Q: The target is the C-terminus of the fuselloviral protein SSV2p09, from Saccharolobus solfataricus: MINEHYYEGLQDKYDLTLYVKAKDSYYPLVWIDITGSSWTEEQSKERYGESVYAILSAKVEVAIKHDVMGRVWFIHYNDTEDKLKCISALQILNLERQGKIKKDKFERDAKSEYYLIPVSMWKNLVELRVAIKGFYQSFKEYLTRVSGK

The starting design is a 71-residue minibinder: MKKKKKKIKKLKKKLKKYKKKGNIFPFYNKDGGIKLKIAVEDLDELVDIAIVMYKLKKLMKELGEDYFFDF

This is the structural model for those sequences.
Amino acid sequence: MINEHYYEGLQDKYDLTLYVKAKDSYYPLVWIDITGSSWTEEQSKERYGESVYAILSAKVEVAIKHDVMGRVWFIHYNDTEDKLKCISALQILNLERQGKIKKDKFERDAKSEYYLIPVSMWKNLVELRVAIKGFYQSFKEYLTRVSGK
Amino acid sequence: MKKKKKKIKKLKKKLKKYKKKGNIFPFYNKDGGIKLKIAVEDLDELVDIAIVMYKLKKLMKELGEDYFFDF
Repeated sequence: MINEHYYEGLQDKYDLTLYVKAKDSYYPLVWIDITGSSWTEEQSKERYGESVYAILSAKVEVAIKHDVMGRVWFIHYNDTEDKLKCISALQILNLERQGKIKKDKFERDAKSEYYLIPVSMWKNLVELRVAIKGFYQSFKEYLTRVSGK
Repeated sequence: MKKKKKKIKKLKKKLKKYKKKGNIFPFYNKDGGIKLKIAVEDLDELVDIAIVMYKLKKLMKELGEDYFFDF
């Protein structure tokens, strides 16, 4: 069941909350956080040997706490190359469990712990499109089951 | 400075267009800046909104502007 009160704290943690309208109510479907960079992948690779996009680990931990890891997505916009990538909190956790990424601190901010995720592990927005369609369909099926009995 | 403020105004106008269509419900957050409730099924519109939000957040941070403004 999706209820605005159950997820109330989540809308403060992420930039966008994608809602589905149902009769007189709005139900949260997906939470999206937006990040970006101005360095091209080539510039990052030349300077550091690898191009990564960073996600604050706290943003992923919030998704775990509320058991919505597959419904929390990150969009990265490279504003120089005009390129978009995405990844879900669940995909990040799976990569960590596989040992492919780890949490790491930036030395400049002792409070900030990040997942440093190679750009090659980020996904095309088609995956977000598929996920949203699936969640929307599941929500419709839920509403039919509840209202039909 | 004036150029950046003009860009912010244009970006806010773009969000107002989505609000007028009933696809956006602004959420006011004193501590976290602009948050949006979005009622869209079209990924192209979602992506457009996300890019506008990113650009607004970046410009407002560069200018030290308050994110609390309604649009």

How does it sit?

A: All structures and outcomes here are computed, not measured. The binder's second strand pairs with a target strand, with binder L36 and I38 making backbone hydrogen bonds along target D15, T17 and Y19. The binder's second helix lays L43, L46, V47, A50, I51 and M53 on a largely hydrophobic surface. Farther along that helix, Y54 hydrogen-bonds to target D79, while K57 and K58 form salt bridges with target D15 and D79, respectively.

Q: What does F to Y at position 25, in the binder's first strand, do?

A: It is predicted to leave binding about the same. The ring trades target Y26 for Y19. Binder V40 gains a backbone bond to Y19, but binder E41 and L43 lose some packing, so the effects may cancel. F25 stays.

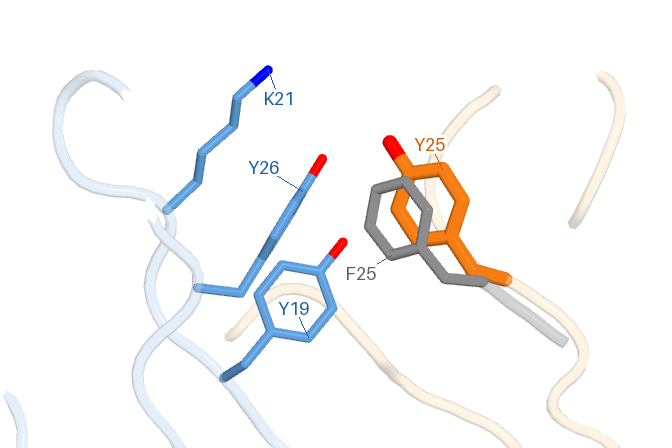
F to Y at position 25 near target Y19, K21 and Y26, with the old side chain gray, the new one orange and target residues blue. Throughout, dashed lines are the polar contacts of just the one model drawn; the text goes by what most predictions agree on, which may be fewer bonds.

Q: And A to Y at position 50, in the second helix?

A: That is expected to hurt badly. Alanine rests on target I34, while tyrosine also reaches L16 and I75. Despite the added contact, the ring is probably too bulky where the helix lies close to the target. A50 is kept.

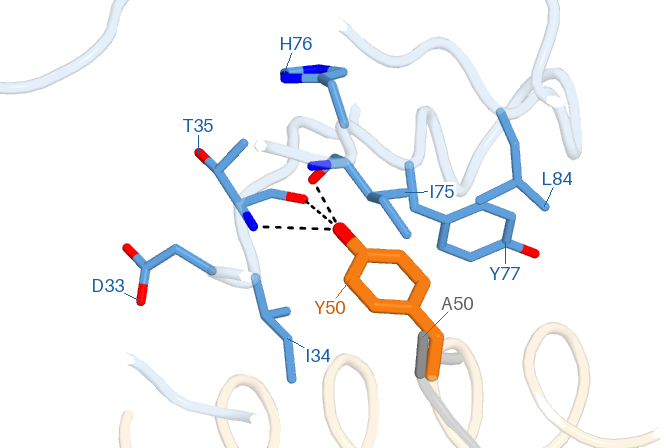
A to Y at position 50, with target I34, I75 and Y77.

Q: What about V to W at position 40, with K to H at positions 57 and 58?

A: Together they are predicted to diminish binding sharply. In the loop after the second strand, tryptophan reaches target V20, L29 and Y136, where valine only grazed L18. The histidines, mostly uncharged, give up the salt bridges to target D15 and D79. No single change can be blamed, and none is kept.

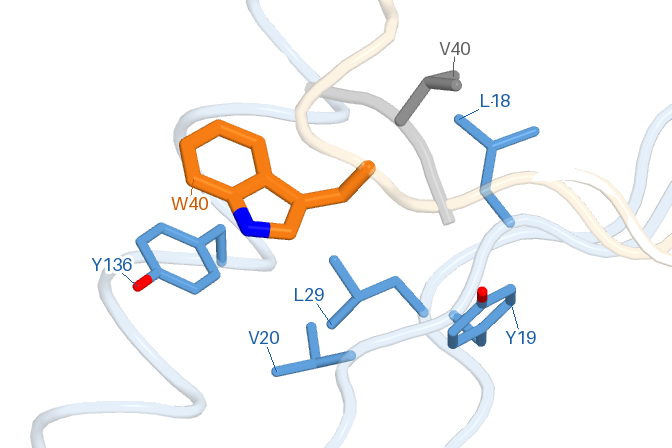
V to W at position 40, with target V20, L29 and Y136.

Q: How does K to N at position 57 fare by itself?

A: Little change in binding is expected. The shorter, neutral asparagine loses the salt bridge to target D15 and finds no lasting partner, so that bridge seems dispensable here. The working design retains K57.

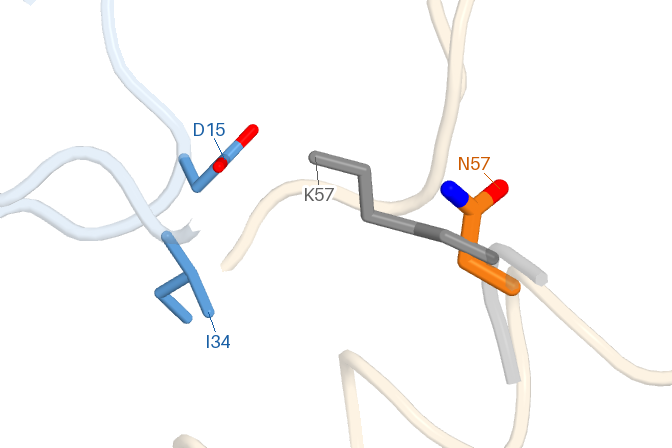
K to N at position 57, with target D15 and I34.

Q: What happens with A to S at position 39, Y to R at position 54 and F to P at position 69?

A: The combination is predicted to boost binding and becomes the working design. Serine, in the second strand, settles against target Y19, which alanine hardly touched. Arginine gives up tyrosine's packing on target I34 and T35, stays on G36 and Y77, and turns the hydrogen bond with D79 into a salt bridge. Loop position 69 has no stable target contact either way. Binder N23 and V40 also gain backbone hydrogen bonds to Y19, though the credit cannot be divided among the changes.

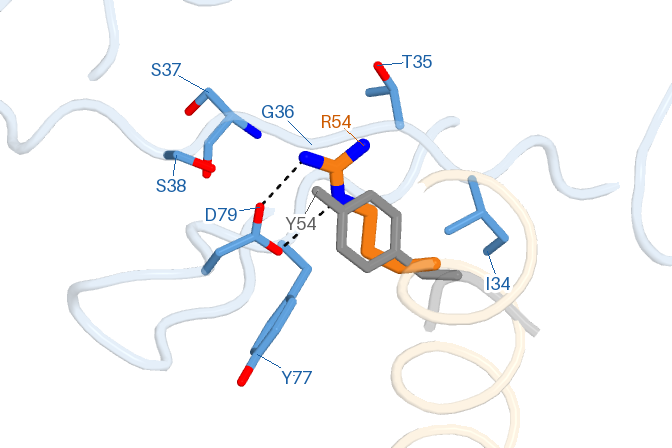
Y to R at position 54, with target G36, Y77 and D79.

Q: From there, what does R to L at position 54 do?

A: It is expected to hurt a great deal. Leucine packs against target I34, T35 and Y77 but cannot bond with D79. That acidic group probably needs a polar partner, so R54 remains.

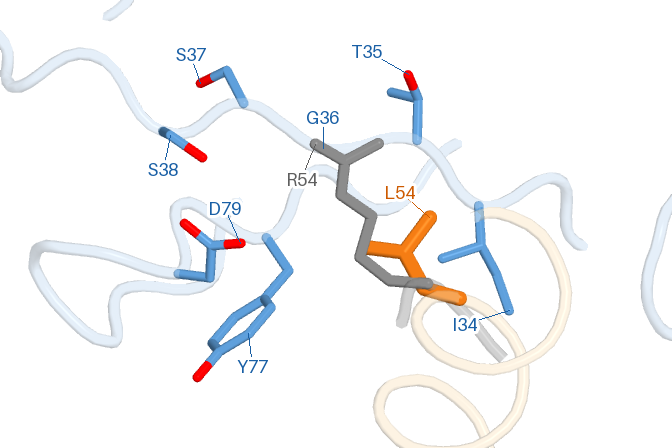
R to L at position 54, with target I34, T35, Y77 and D79.

Q: And V to L at position 47, in the same helix?

A: Binding is predicted to diminish. Valine now rests on target L84, and leucine touches both L84 and L125. The longer side chain may crowd the space between them, and V47 is retained.

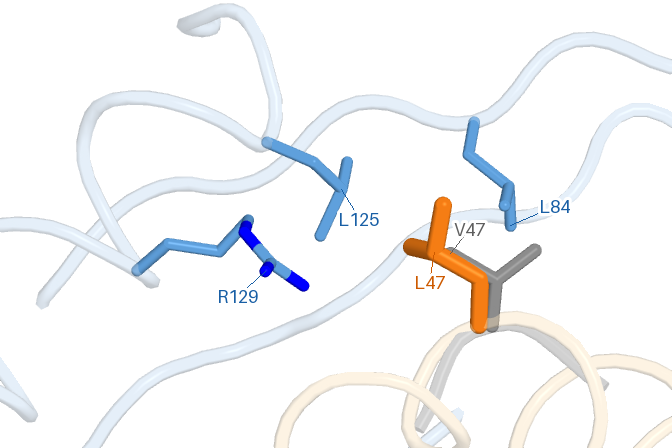
V to L at position 47, with target L84, L125 and R129.

Q: What about L to I at position 36, L to N at position 43 and A to R at position 50?

A: These are expected to hurt severely, and the binder can no longer be placed reliably. In the working design, L36 lies on target L16, L43 on I132 and K133, and A50 on I75. Putting polar or charged groups at largely hydrophobic sites is a plausible cause, but the changes cannot be separated. All are dropped.

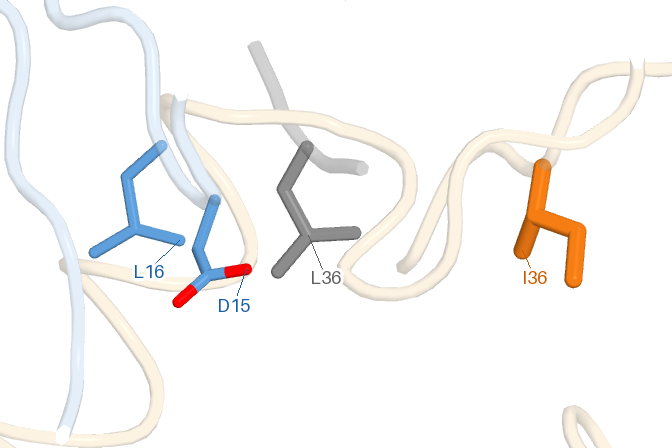
L to I at position 36 near target D15 and L16, with the variant laid onto the earlier design's pose.

Q: And L to N at position 36, S to W at position 39 and A to V at position 50?

A: This variant is predicted to diminish binding greatly. Asparagine only brushes the target strand, and the backbone bonds to D15 and T17 are gone. Tryptophan lies on target K21 instead of Y19, while valine adds contact with I34. Disrupted strand pairing may explain the result, though no change is isolated. The working design stands.

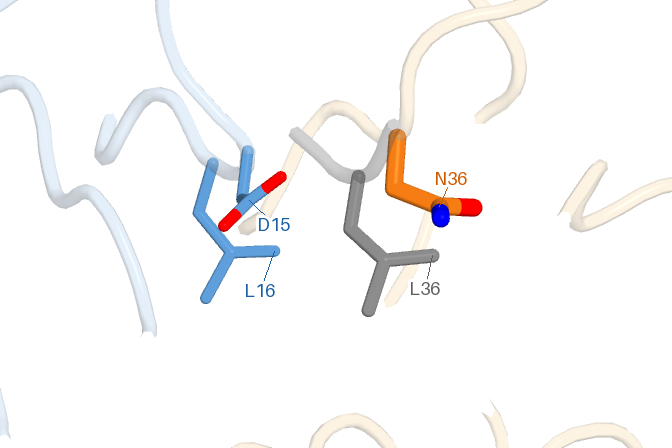
L to N at position 36, with target D15 and L16.

Q: What does R to Y at position 54 do?

A: It is expected to neither help nor hurt. Tyrosine regains target I34 and T35 and hydrogen-bonds to D79. A polar tip therefore seems sufficient without a charge, and arginine alone is unlikely to explain the earlier gain. R54 is carried on.

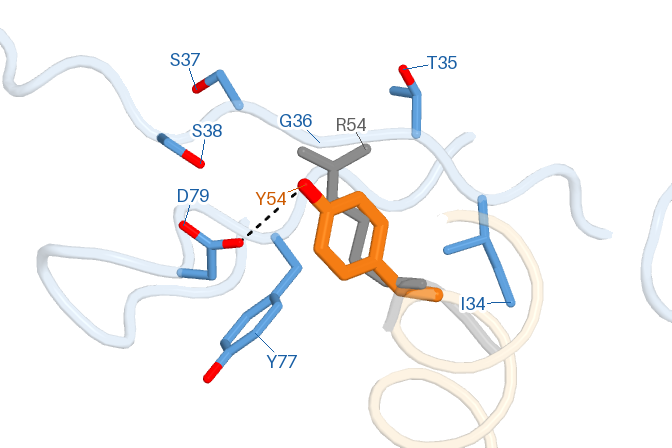
R to Y at position 54, with target I34, T35, Y77 and D79.

Q: How about K to S at the neighboring position 55?

A: That is expected to hurt, so K55 stays. Lysine only skims target Y77, and serine has no steady partner. The contacts do not explain the loss, although serine generally supports a helix less well.

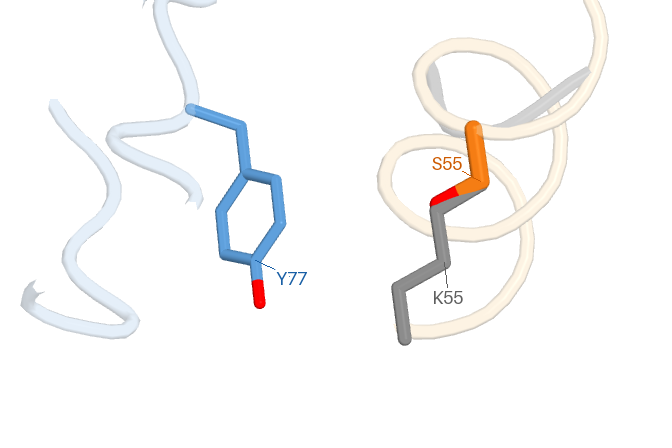
K to S at position 55, with target Y77.

Q: What about L to Y at positions 36 and 43, with R to V at position 54?

A: The set is predicted to diminish binding and is not kept. Binder Y36 preserves the strand pairing, and binder Y43 bonds to the backbone of target L125 while packing on L128, R129 and I132. Valine loses the link to target D79. That fits the result with leucine at position 54, but the tyrosines may also contribute.

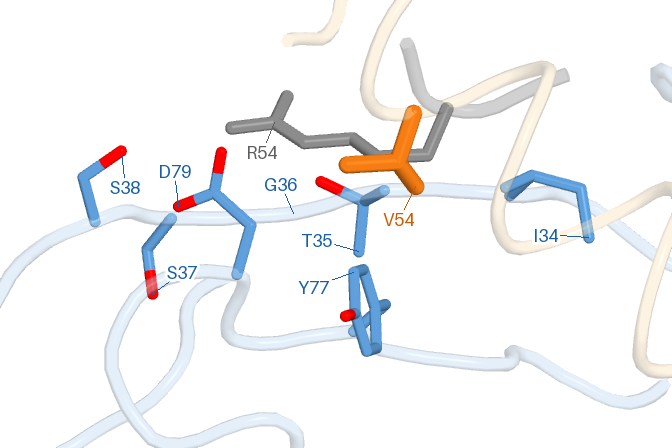
R to V at position 54, with target G36, Y77 and D79.

Q: And K to R at position 57?

A: It is expected to hurt. Arginine keeps the salt bridge to target D15 and the hydrogen bond that lysine now makes to the backbone of I34, but loses packing on D15. Since asparagine was tolerated earlier without that packing, the bulkier tip may be the problem. K57 remains.

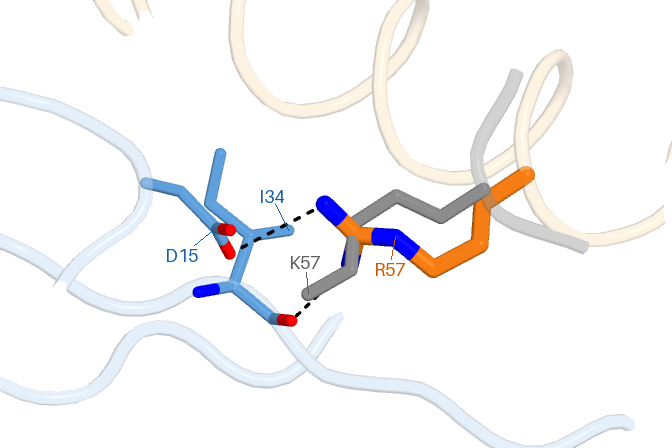
K to R at position 57, with target D15 and I34.

Q: What does K to L at position 35, in the second strand, do?

A: The change is predicted to diminish binding. Lysine forms a salt bridge with target D15 and a hydrogen bond to the backbone of Y14, whereas leucine merely packs on D12 and D15. This acidic patch appears to prefer lysine, which is kept.

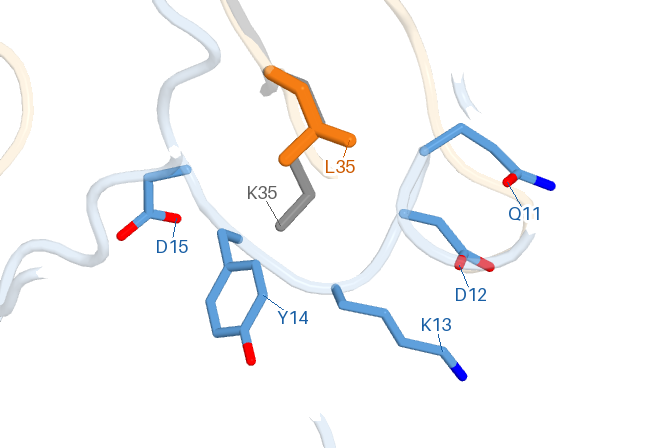
K to L at position 35, with target D12, Y14 and D15.

Q: How does I to V at position 51, in the second helix, fare?

A: Binding is expected to hold steady. Both side chains pack on target Y77 and L84, so isoleucine's extra carbon seems to add little. The working design keeps I51.

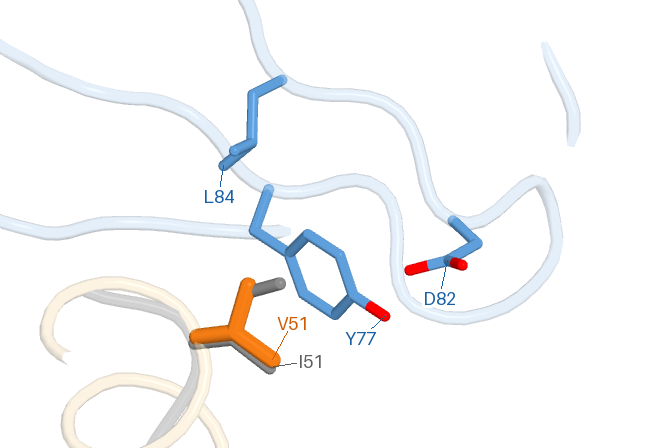
I to V at position 51, with target Y77 and L84.

Q: And V to R at position 40?

A: That is predicted to diminish binding drastically, and the binder shifts on the target. Valine bonds to the backbone of target Y19 and packs on V20 and Y136, while arginine holds no lasting contact. A long, charged side chain probably suits this hydrophobic spot poorly. V40 stays.

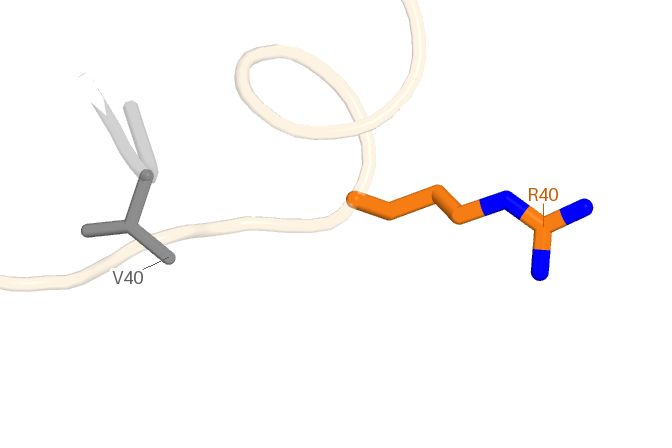
V to R at position 40, with the old binder laid onto the new pose and no target residue close enough to draw.

Q: What about V to P at position 47?

A: It is expected to make little difference. Proline touches target L125 instead of L84. It often disrupts helices, but here its compact, nonpolar ring may fit where leucine's longer chain did not. V47 is retained.

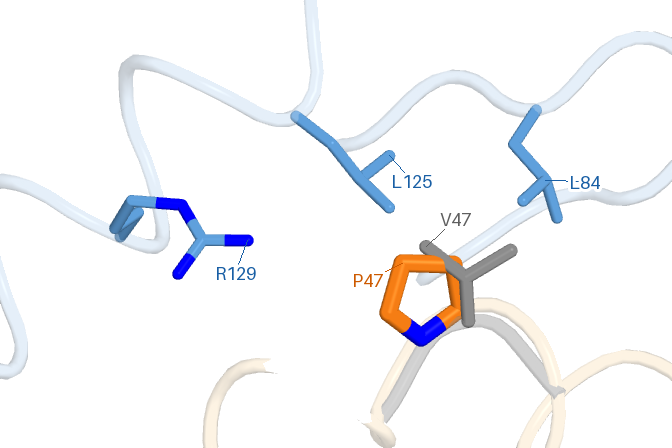
V to P at position 47, with target L84 and L125.

Q: And L to V at position 36?

A: This is expected to help, and it enters the working design. Like leucine, valine packs on target L16 and keeps the backbone bonds to D15 and T17, so its contacts do not explain the gain. Valine's preference for strands may steady the pairing. Isoleucine shares that preference but appeared only alongside other changes.

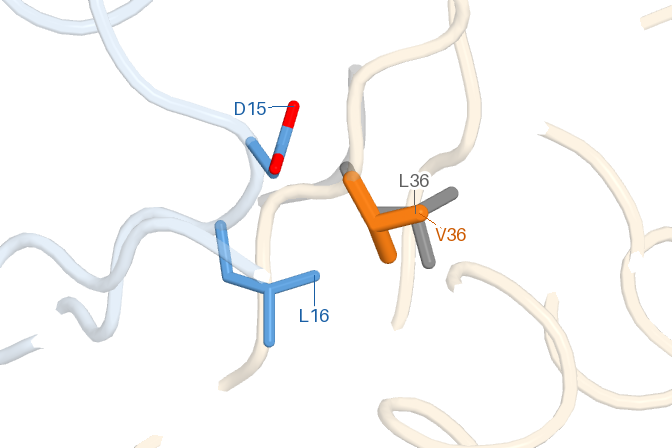
L to V at position 36, with target D15 and L16.

Q: Which design comes out best overall?

A: The one that adds L to V at position 36, A to S at position 39, Y to R at position 54 and F to P at position 69 to the start. It is predicted to bind far better than the starting design, with a confidently modelled interface.

Its sequence is: MKKKKKKIKKLKKKLKKYKKKGNIFPFYNKDGGIKVKISVEDLDELVDIAIVMRKLKKLMKELGEDYFPDF

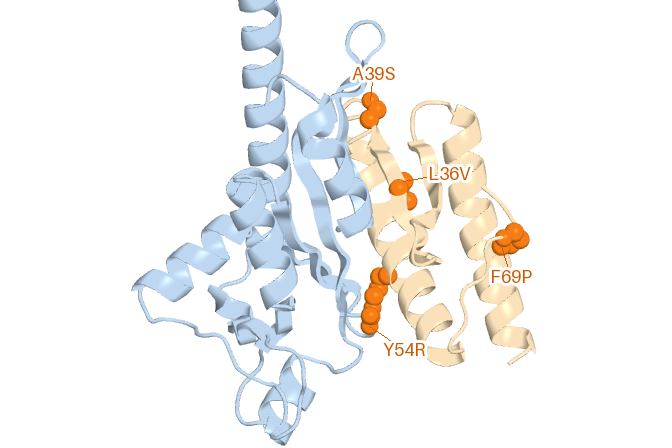
The final complex, with the target pale blue, the binder pale orange and side chains that differ from the start as orange spheres.

Q: What does this target want from a binder?

A: The predictions favor a strand paired with target D15 to Y19 through the backbone of binder positions 36, 38 and 40. Valine does best at 36, isoleucine at 38 covers target L16 and L18, and a compact hydrophobic residue suits 40. Lysine at 35 complements target D15.

Beside that strand, they favor a helix with a snug nonpolar face: leucines at 43 and 46, alanine at 50, a compact residue at 47, and isoleucine or valine at 51. Position 54 calls for a long side chain with a polar tip, arginine or tyrosine, that reaches target D79. Lysines at 55 and 57 are worth keeping, although the salt bridge from 57 appears optional.

The predictions argue against extra bulk at 47 or 50, arginine at 40 or 57, and purely nonpolar replacements at 35 or 54. A side chain that touches more of this target does not necessarily improve predicted binding.